# Side-chain replacements in a minibinder against a Clostridium ParA family protein

The binder covers a mostly helical surface of a ParA family protein from Clostridium, where exposed leucines and isoleucines lie among polar and charged side chains. All structures and binding effects described here are inferred by computation, not measured.

Target sequence: MKIISICNQKGGCGKTTTTVNLGAGLVQEGKKVLIIDNDYQANLTASVGITPSEVSLFSCFKKELKLKDTIINVPTLVNLDIIPSNLEYSNVDHALINIKDNKLLLRRLLEEANLNYDYVLIDCAPSLNTTVINALVASDSILIPLEPSLFNLQGIGSLVKIINLVKSNLNPKLEIEGILLTRVDGRSNIANEFKEQLEKIFPNKLLKTEINLNTAINRSQSSGLPVMLYDSKSKGSVQYTELTKEILKNG

Starting binder, 69 residues: SKRDEVKLMIYDLLMNPELSKDEEFIDKLRRLAEESGDEELKRLAEKNISLIFNGKYTDEDQVAFIIAI

Folding the sequences together gives this model.
């Protein structure tokens, strides 16, 4: 079972979109997949057409439910399951701060649950808080969606330092799965300059697959469907299928 | 406990940096940190107050605090 956190501290970089569509791509390749909504805004939960409920990871951290009891099947895909989120999850950071081993809670829940998934994908909130540290501590790797801009280049350097802090203190096995360029405009010289600078900072971490600007991706998210189910012929569907194959080759 | 309250107050300061300008909040935080008898926690409180007040606080500082507690 491979656990991948999908994280970037900047919002709008395609974290939730990547979680949904990589999850669906992995299912289409015959894998059993769990996606975890680790954000109180519940964008992942909504993106797969699930109405928010009283259930979240917070129910497990409070010892009210076992992790398996929070798992729901995504109605559109038989082998895609979700741990949903809700607004109550906004209280979880404050509640965790005084719990013993509060950075290890998600790791222990996943180890004790004896889950039978090939992949677990964790959609992280854009804030670098105790819930995001829990996700990184529980994960084998981090996948970093990134919109190419010179402003975002500064933020990625900060993210490396944070990954190294988690790796050196809490999770020595944590690796960078890769950096996924999202919302790429294929005609922009800025994208090429960005890639050159990014390669200097993160040698051999830039994925071959890129996700272009694509209206089918946005419409699929509004419809509560993975893009491969919304419009299988769209460029977005082709590119997330390519991403899926690249991730499978690494795992 | 006083240690628990100090940790919560530092976390609140990190999530709401404008609290660095609330003299009552800062005075309470410093008093409780002193009364806790935990020199590391007192140091963390003063470090985070200073960084936030001076506008020098980074995401790395936030993660380092979370790891330290």
């Amino acid at each position: 079972m491979k656990i991948i956190s999908i994280c970037n501290q900047k919002g709008g970089c395609g974290k939730t979109t990547t979680t949904v569509n990589l999850g669906a791509g992995l299912v289409q390749e015959g894998k059993k997949v769990l996606i975890i909504d680790n954000d109180y805004q519940a964008n992942l939960t909504a993106s797969v057409g699930i109405t928010p409920s009283e259930v979240s990871l917070f129910s497990c951290f409070k010892k009210e439910l076992k992790l398996k009891d929070t798992i729901i099947n995504v109605p559109t895909l038989v082998n895609l399951d979700i741990i949903p989120s809700n607004l109550e999850y906004s209280n979880v950071d404050h509640a965790l701060i005084n719990i013993k081993d509060n950075k290890l809670l998600l790791r222990r829940l996943l180890e004790e649950a004896n889950l039978n998934y090939d992949y677990v994908l964790i959609d992280c909130a854009p804030s670098l808080n105790t819930t995001v540290i829990n996700a990184l501590v529980a994960s084998d790797s981090i996948l970093i969606p990134l919109e190419p801009s010179l402003f975002n280049l500064q933020g990625i350097g900060s993210l490396v330092k944070i990954i190294n802090l988690v790796k050196s203190n809490l999770n020595p096995k944590l690796e960078i799965e890769g950096i996924l360029l999202t919302r790429v405009d294929g005609r922009s010289n800025i994208a090429n300059e960005f890639k050159e600078q990014l390669e200097k900072i993160f040698p051999n971490k830039l994925l071959k697959t890129e996700i272009n600007l694509n209206t089918a991706i946005n419409r699929s998210q509004s419809s509560g469907l993975p893009v491969m189910l919304y419009d299988s012929k769209s460029k977005g569907s082709v590119q997330y299928t390519e991403l899926t194959k690249e991730i499978l080759k690494n795992g | 406990s006083k240690r628990d309250e100090v940790k919560l107050m530092i976390y609140d300061l990190l999530m709401n940096p404008e609290l660095s300008k609330d003299e009552e909040f800062i005075d309470k935080l410093r008093r409780l940190a002193e009364e806790s008898g935990d020199e590391e926690l007192k140091r963390l409180a003063e470090k985070n107050i200073s960084l936030i007040f001076n506008g020098k606080y980074t995401d790395e500082d936030q993660v380092a605090f979370i790891i330290a507690i």

At the start, binder helix 1 lies against target Asp93, His94, Ile97 and Asn98. Binder helix 5 covers a hydrophobic patch that includes target Leu128, Ile133, Ile162 and Leu165, bordered by Lys103 and Lys161. Each step is made on the running best and compared with it.

## Step 1: p.Leu14Ala

Problem: What happens when a leucine in binder helix 1 shrinks to alanine?

Solution: The replacement is predicted to strengthen binding greatly and enters the running best. Neither side chain makes a lasting target contact, although binder Ile67 now reaches target Leu170. The helices may settle differently, but the contacts do not directly explain so large a gain.

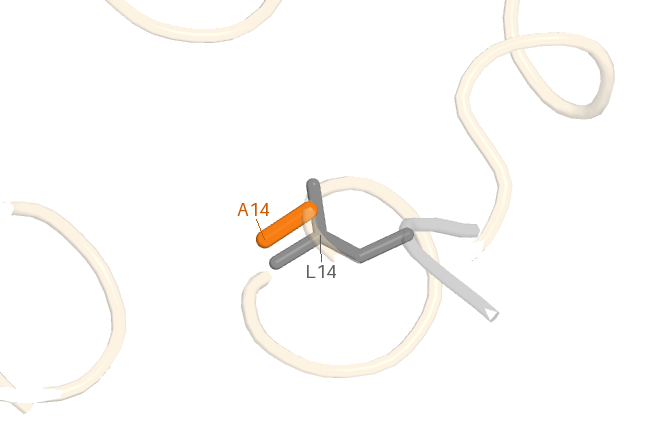
Binder p.Leu14Ala, with the old side chain gray and the new one orange; target residues, blue in other close-ups, are too distant to draw. Dashes in these pictures mark polar contacts in a single prediction; some don't hold up in repeat predictions, and the text doesn't count them.

## Step 2: p.Lys7Met + p.Glu60Asp

Problem: How does the binder fare with a neutral residue in helix 1 and a shorter acid in helix 5?

Solution: The pair is computed to be unfavorable and is dropped. Binder Asp60 still touches target Lys161 but lacks glutamate's salt bridge to it and hydrogen bond to target Ser158, plausibly through shorter reach. Binder position 7 stays peripheral, though its share is not isolated.

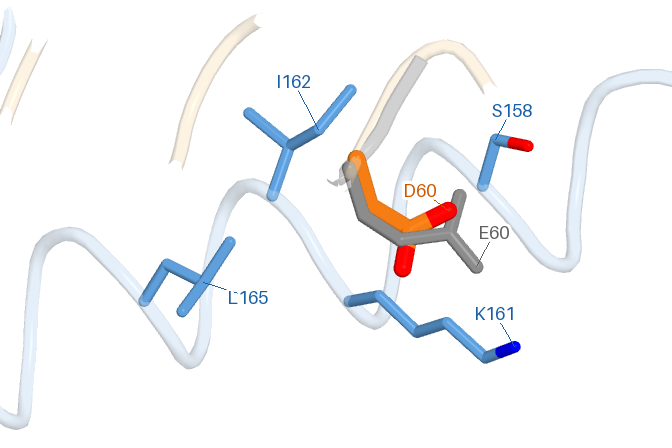
Binder p.Glu60Asp with target Ser158, Lys161, Ile162 and Leu165.

## Step 3: p.Asp12Trp

Problem: What does a large aromatic ring do in place of a helix 1 acid?

Solution: It is predicted to weaken binding, so aspartate stays. Binder Asp12 hydrogen-bonds to target His94, whereas tryptophan finds no stable partner. Binder Tyr11 also loses touch with that histidine, suggesting that a small polar group suits this spot better than bulk.

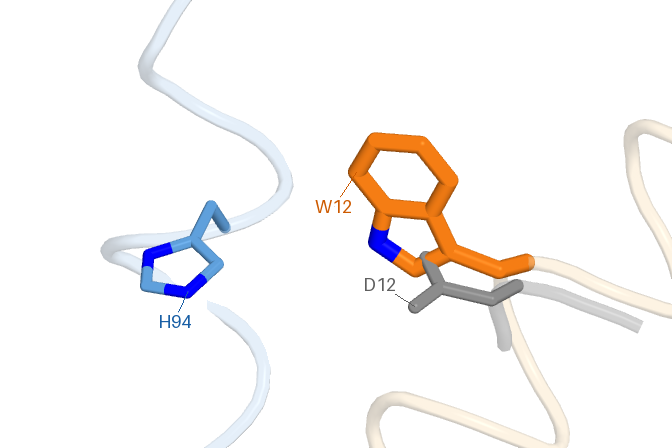
Binder p.Asp12Trp beside target His94.

## Step 4: p.Asp59Thr + p.Glu60Lys + p.Gln62Glu + p.Ala64His

Problem: What follows from redistributing charge along helix 5?

Solution: The set is computed to be highly unfavorable and is discarded. The variant cannot be placed reliably, so its contacts are unknown. Binder Lys60 may repel target Lys161, the former salt-bridge partner, but any of the four replacements could contribute.

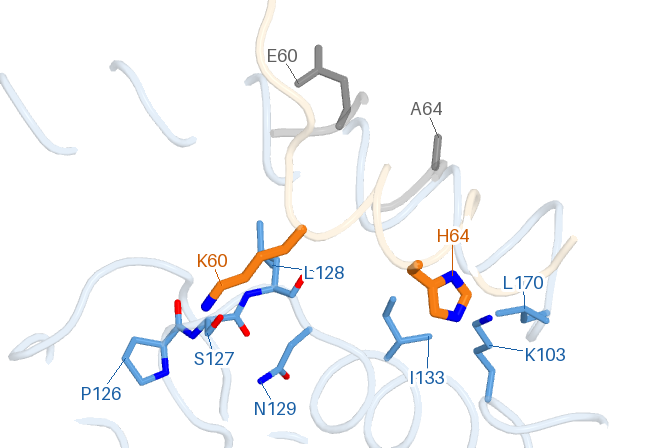
Binder p.Glu60Lys + p.Ala64His, laid onto the earlier pose, with target residues including Lys103, Leu128 and Ile133.

## Step 5: p.Tyr11Trp

Problem: How do two aromatic side chains compare in helix 1?

Solution: Tryptophan is predicted to weaken binding, and tyrosine remains. Both rest against target Asp93, His94 and Ile97, but only tyrosine hydrogen-bonds to Asp93. Binder Asp12 and Gln62 lose their hydrogen bonds too, so the larger ring may shift the wider interface.

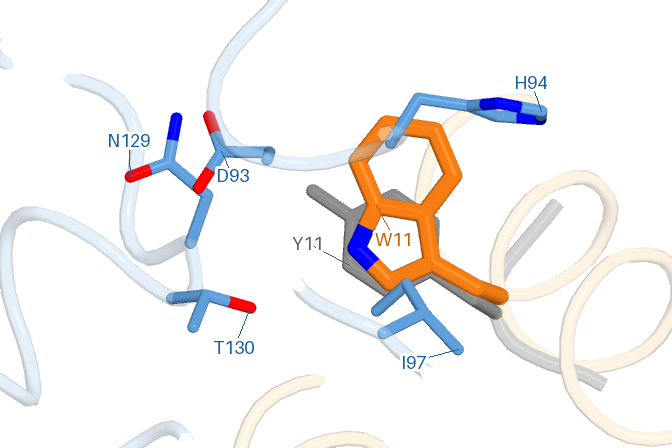
Binder p.Tyr11Trp with target Asp93, His94, Ile97, Asn129 and Thr130.

## Step 6: p.Asp4His + p.Lys7Ile + p.Leu8Asn + p.Ile67Glu

Problem: What comes of three helix 1 replacements together with an acid in helix 5?

Solution: Predicted binding weakens sharply, and the running best stands. No dependable bound arrangement emerges. Binder Leu8 had covered target His94 and Ile97, and binder Ile67 had met target Leu165, Asn169 and Leu170. Making both polar probably costs hydrophobic contact on both helices.

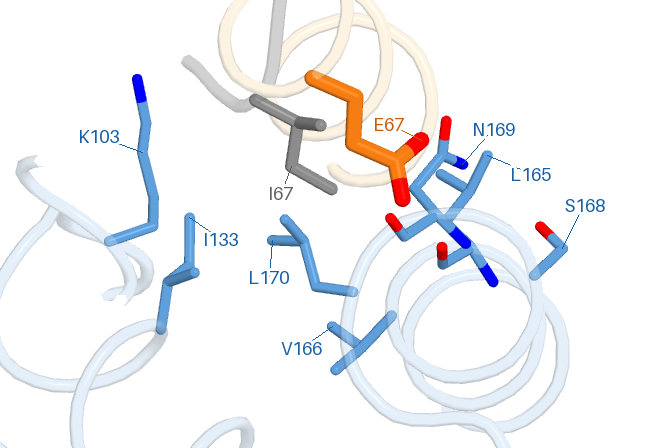
Binder p.Ile67Glu, laid onto the earlier pose, with target residues including Leu165, Asn169 and Leu170.

## Step 7: p.Met15Ala + p.Gln62Asn

Problem: What is the effect of shortening one side chain on each contacting helix?

Solution: The computed effect is unfavorable, and neither is kept. Binder Asn62 preserves the hydrogen bond to the backbone of target Leu128, and binder Ala15 gives up only glancing contacts. The cost may be indirect: despite some new packing elsewhere, binder Asp4 and Tyr11 lose their hydrogen bonds to the target.

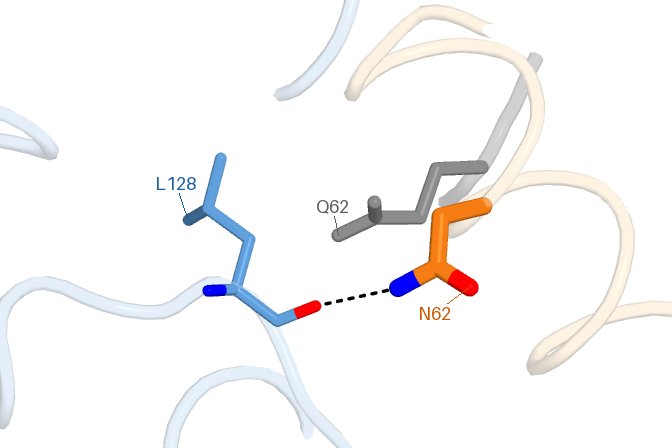
Binder p.Gln62Asn beside target Leu128.

## Step 8: p.Ile67Ala

Problem: What happens when an isoleucine near the end of helix 5 is trimmed to a methyl group?

Solution: This is predicted to weaken binding greatly, so isoleucine stays. Binder Ala67 gains a backbone hydrogen bond to target Lys103 but no longer touches target Leu165, Asn169 or Leu170. Binder Glu60 also loses its salt bridge. The isoleucine appears to anchor the helix on the hydrophobic patch.

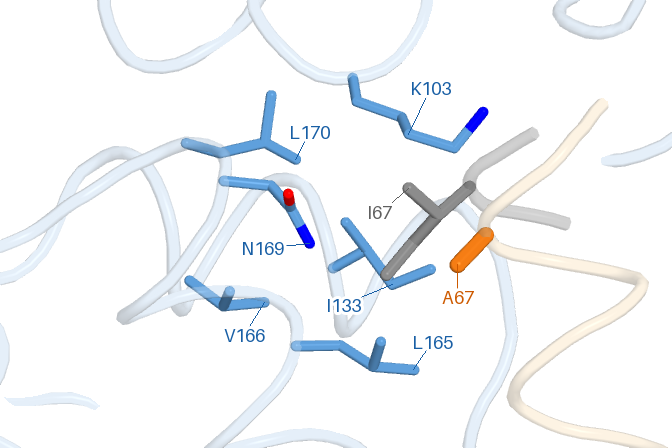
Binder p.Ile67Ala with target residues including Lys103, Leu165, Asn169 and Leu170.

## Step 9: p.Tyr11Glu + p.Gln62Asn

Problem: How does an acid at binder position 11 combine with the shorter amide at 62?

Solution: The combination is computed to be strongly unfavorable and is set aside. Binder Asn62 again holds its hydrogen bond. Binder Glu11 touches target Asp93 and Ile97 but loses the bond to Asp93 and the contact with His94. Repulsion between the two acids is a plausible contributor.

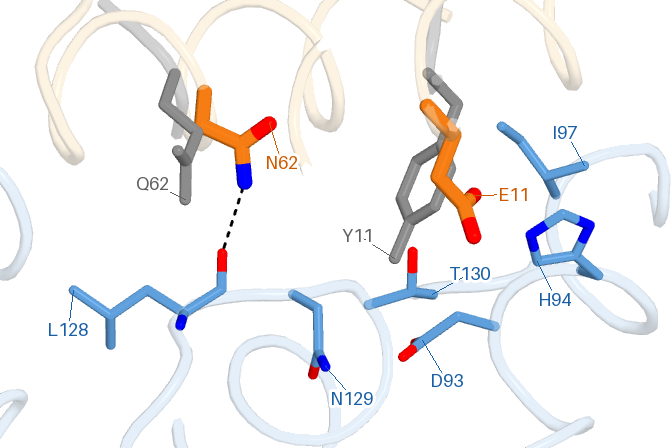
Binder p.Tyr11Glu + p.Gln62Asn with target residues including Asp93, His94, Ile97 and Leu128.

## Step 10: p.Ala64Ile + p.Ile67Thr

Problem: What if isoleucine moves one turn back along helix 5, leaving threonine behind?

Solution: Much weaker binding is predicted, and the running best is unchanged. Binder Ile64 meets target Lys161. Binder Thr67 keeps target Leu165 and adds a backbone hydrogen bond to Lys103, but loses Asn169 and Leu170. As with alanine, that bond seems a poor exchange for the packing.

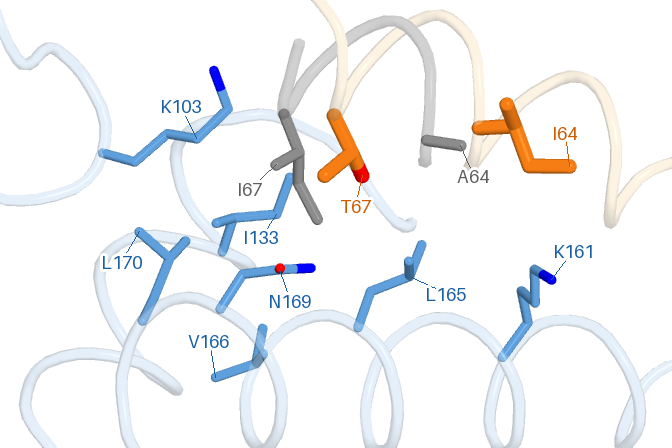
Binder p.Ala64Ile + p.Ile67Thr with target residues including Lys103, Lys161, Leu165 and Leu170.

## Step 11: p.Gln62Val + p.Ile67Arg

Problem: How does helix 5 respond when a polar site turns hydrophobic and a hydrophobic site turns positive?

Solution: The result is computed to be very unfavorable and is not retained. The binder's placement becomes uncertain. Valine cannot make glutamine's side-chain hydrogen bond to target Leu128, and arginine would bring charge to target Leu165 and Leu170; either could matter.

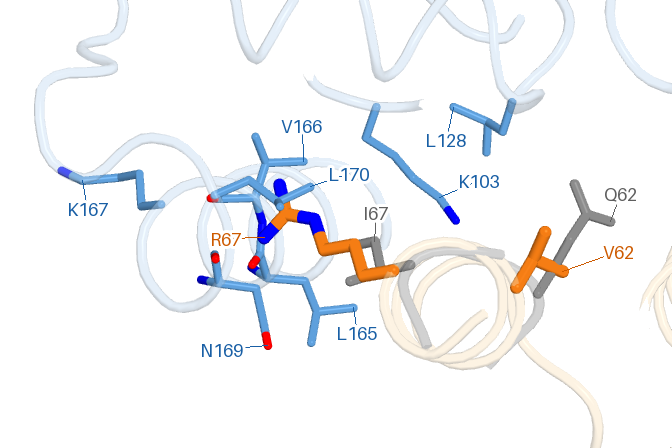
Binder p.Gln62Val + p.Ile67Arg, laid onto the earlier pose, with target residues including Lys103, Leu128, Leu165 and Leu170.

## Step 12: p.Val63His + p.Ile66Tyr

Problem: What do rings do in place of two branched side chains in helix 5?

Solution: They are predicted to weaken binding severely and are dropped. Binder Val63 had fitted against target Leu128 and Ile162, and binder Ile66 against target Ile133. Larger, more polar groups may crowd this patch, though there is no trustworthy model of the new complex to confirm it.

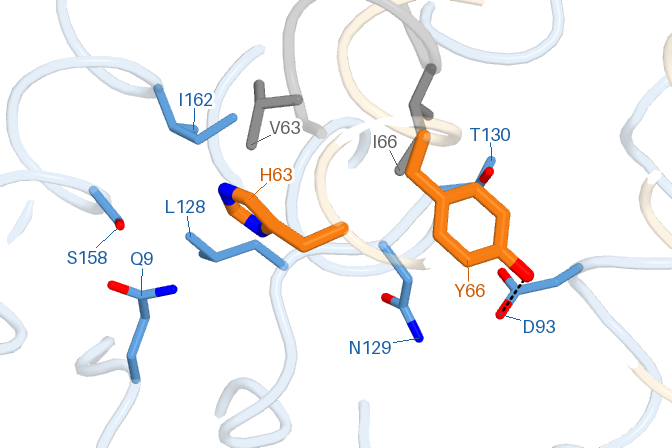
Binder p.Val63His + p.Ile66Tyr with target residues including Leu128, Asn129, Thr130 and Ile162.

## Step 13: p.Asp4Glu + p.Leu8His + p.Met15Gln + p.Phe53Lys

Problem: What results from a longer acid and three hydrophobic-to-polar replacements across helices 1 and 4?

Solution: The set is computed to be favorable, and all four join the running best. Binder His8 keeps leucine's contacts with target His94 and Ile97 and adds a hydrogen bond to Asn98. Binder Glu4 still touches that asparagine, without the earlier backbone bond. Binder Gln15 only grazes the target, and Lys53 has no persistent contact. Histidine may suit this partly polar surface, but its contribution is not isolated.

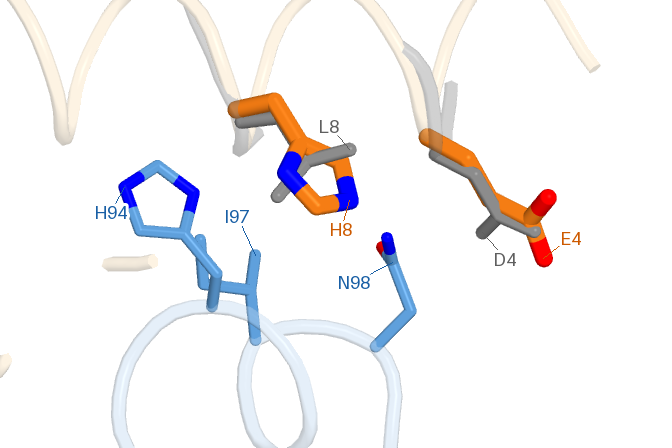
Binder p.Asp4Glu + p.Leu8His with target His94, Ile97 and Asn98.

## Step 14: p.Lys7Leu + p.Asp12Gly + p.Asp59Asn + p.Val63Arg

Problem: What happens when three charges are removed and arginine enters helix 5?

Solution: A large loss of binding is predicted, so none carries forward. The variant has no well-defined position on the target. Binder Arg63 would put a long, charged group among target Leu128, Ile133, Ile162 and Leu165. Binder Gly12 has no side chain to bond with target His94 and may also loosen helix 1.

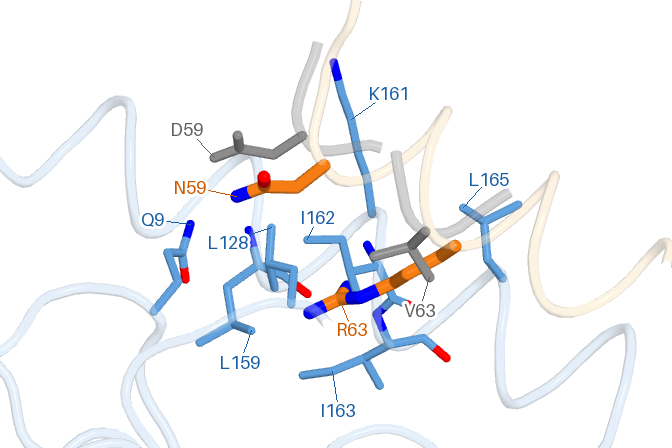
Binder p.Asp59Asn + p.Val63Arg, laid onto the earlier pose, with target residues including Gln9, Leu128, Ile162 and Leu165.

## Step 15: p.Asn48Leu + p.Asp59Glu

Problem: How does the binder fare with leucine in helix 4 and a longer acid in helix 5?

Solution: The pair is predicted to strengthen binding and is carried forward. Binder Glu59 retains the contact with target Leu128 and adds hydrogen bonds to target Gln9 and Ser158. Its extra reach is a likely reason, although binder Leu48, with no regular target contact, could help through the fold.

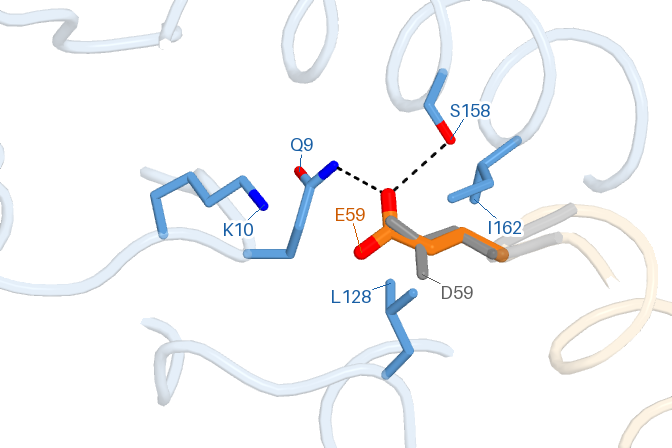
Binder p.Asp59Glu with target Gln9, Lys10, Leu128, Ser158 and Ile162.

## Step 16: p.Val63Met

Problem: How does a longer, flexible hydrophobic residue compare with valine in helix 5?

Solution: Methionine is computed to be unfavorable, so valine remains. Binder Met63 still meets target Leu128, Ile133 and Ile162 but misses Leu165. Although binder Ile66 and Ile67 gain contacts, the compact branched shape seems to fit better.

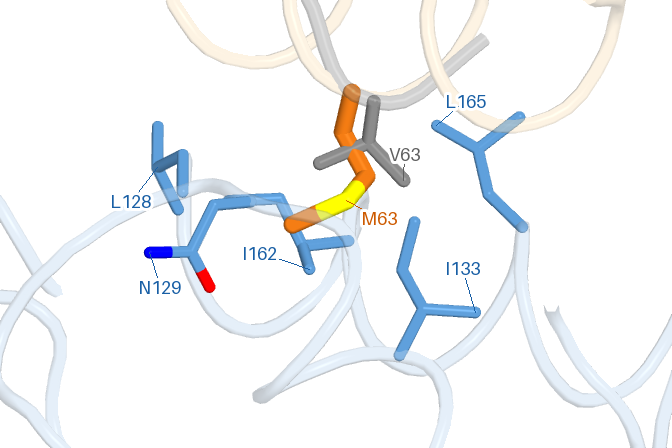
Binder p.Val63Met with target Leu128, Asn129, Ile133, Ile162 and Leu165.

## Step 17: p.Tyr11Lys + p.Asp12Gln + p.Ala64Leu + p.Ile67Phe

Problem: What follows from new polar groups in helix 1 and larger hydrophobic groups in helix 5?

Solution: Together they are predicted to weaken binding greatly and are discarded. No convincing complex is modelled. The set replaces the binder's hydrogen-bond partners for target Asp93 and His94 and adds bulk near target Leu165, so the cause cannot be narrowed to one site.

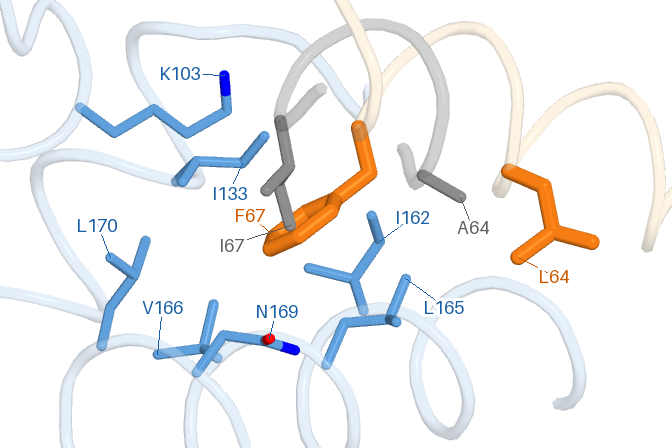
Binder p.Ala64Leu + p.Ile67Phe with target residues including Ile133, Leu165, Asn169 and Leu170.

## Step 18: p.Gln62Leu

Problem: What does leucine do in place of a similarly sized amide in helix 5?

Solution: The replacement is computed to be unfavorable, and glutamine stays. Binder Leu62 rests against target Leu128 but cannot hydrogen-bond to its backbone, and binder Glu60 loses its bond to target Ser158. Packing alone apparently does not make up for the amide.

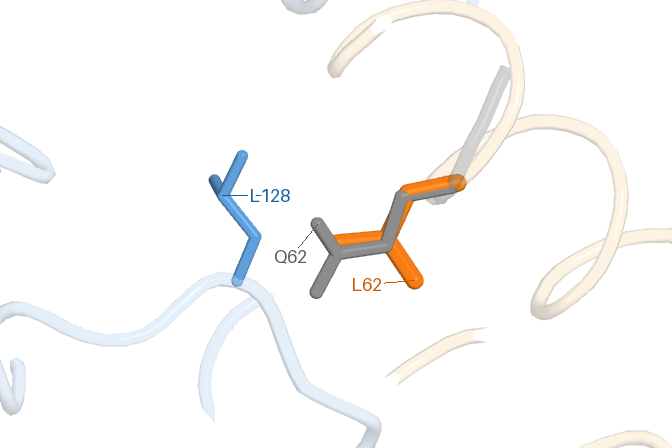
Binder p.Gln62Leu beside target Leu128.

## The resulting design

The overall best is the design from step 15, carrying p.Asp4Glu + p.Leu8His + p.Leu14Ala + p.Met15Gln + p.Asn48Leu + p.Phe53Lys + p.Asp59Glu. It is predicted to bind far more strongly than the start, and its interface is modelled with confidence.

Final sequence: SKREEVKHMIYDLAQNPELSKDEEFIDKLRRLAEESGDEELKRLAEKLISLIKNGKYTEEDQVAFIIAI

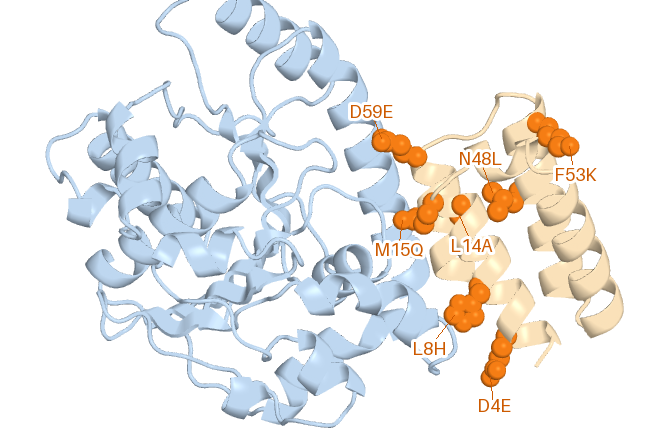
The final complex, with the target pale blue, the binder pale orange and side chains that differ from the start as orange spheres.

## What this target wants from a binder

On binder helix 5, the predictions favor branched hydrophobic side chains: Val63 against target Leu128, Ile133, Ile162 and Leu165, and Ile67 against target Leu165, Asn169 and Leu170. Binder Ile66 adds contact with target Ile133, though it is never varied alone. Long polar side chains suit the rim, with binder Gln62 bonding to the backbone of target Leu128. Combined replacements also point to glutamates at binder positions 59 and 60, which between them reach target Gln9, Ser158 and Lys161.

On helix 1, the predictions favor binder Tyr11 opposite target Asp93 and Ile97, binder Asp12 opposite target His94, and alanine over leucine at the noncontacting position 14. Binder Glu4 and His8 at target Asn98 are supported only as part of a group, as is binder Gln15, which bonds to the backbone of target Leu128 in the final model.

The predictions argue against shrinking binder Ile67, swapping Val63 for methionine, putting tryptophan at 11 or 12, or removing the amide at 62. Every combination that puts a charge at binder position 63 or 67 is computed to be highly unfavorable, so charged groups appear best kept at the rim of the hydrophobic patch.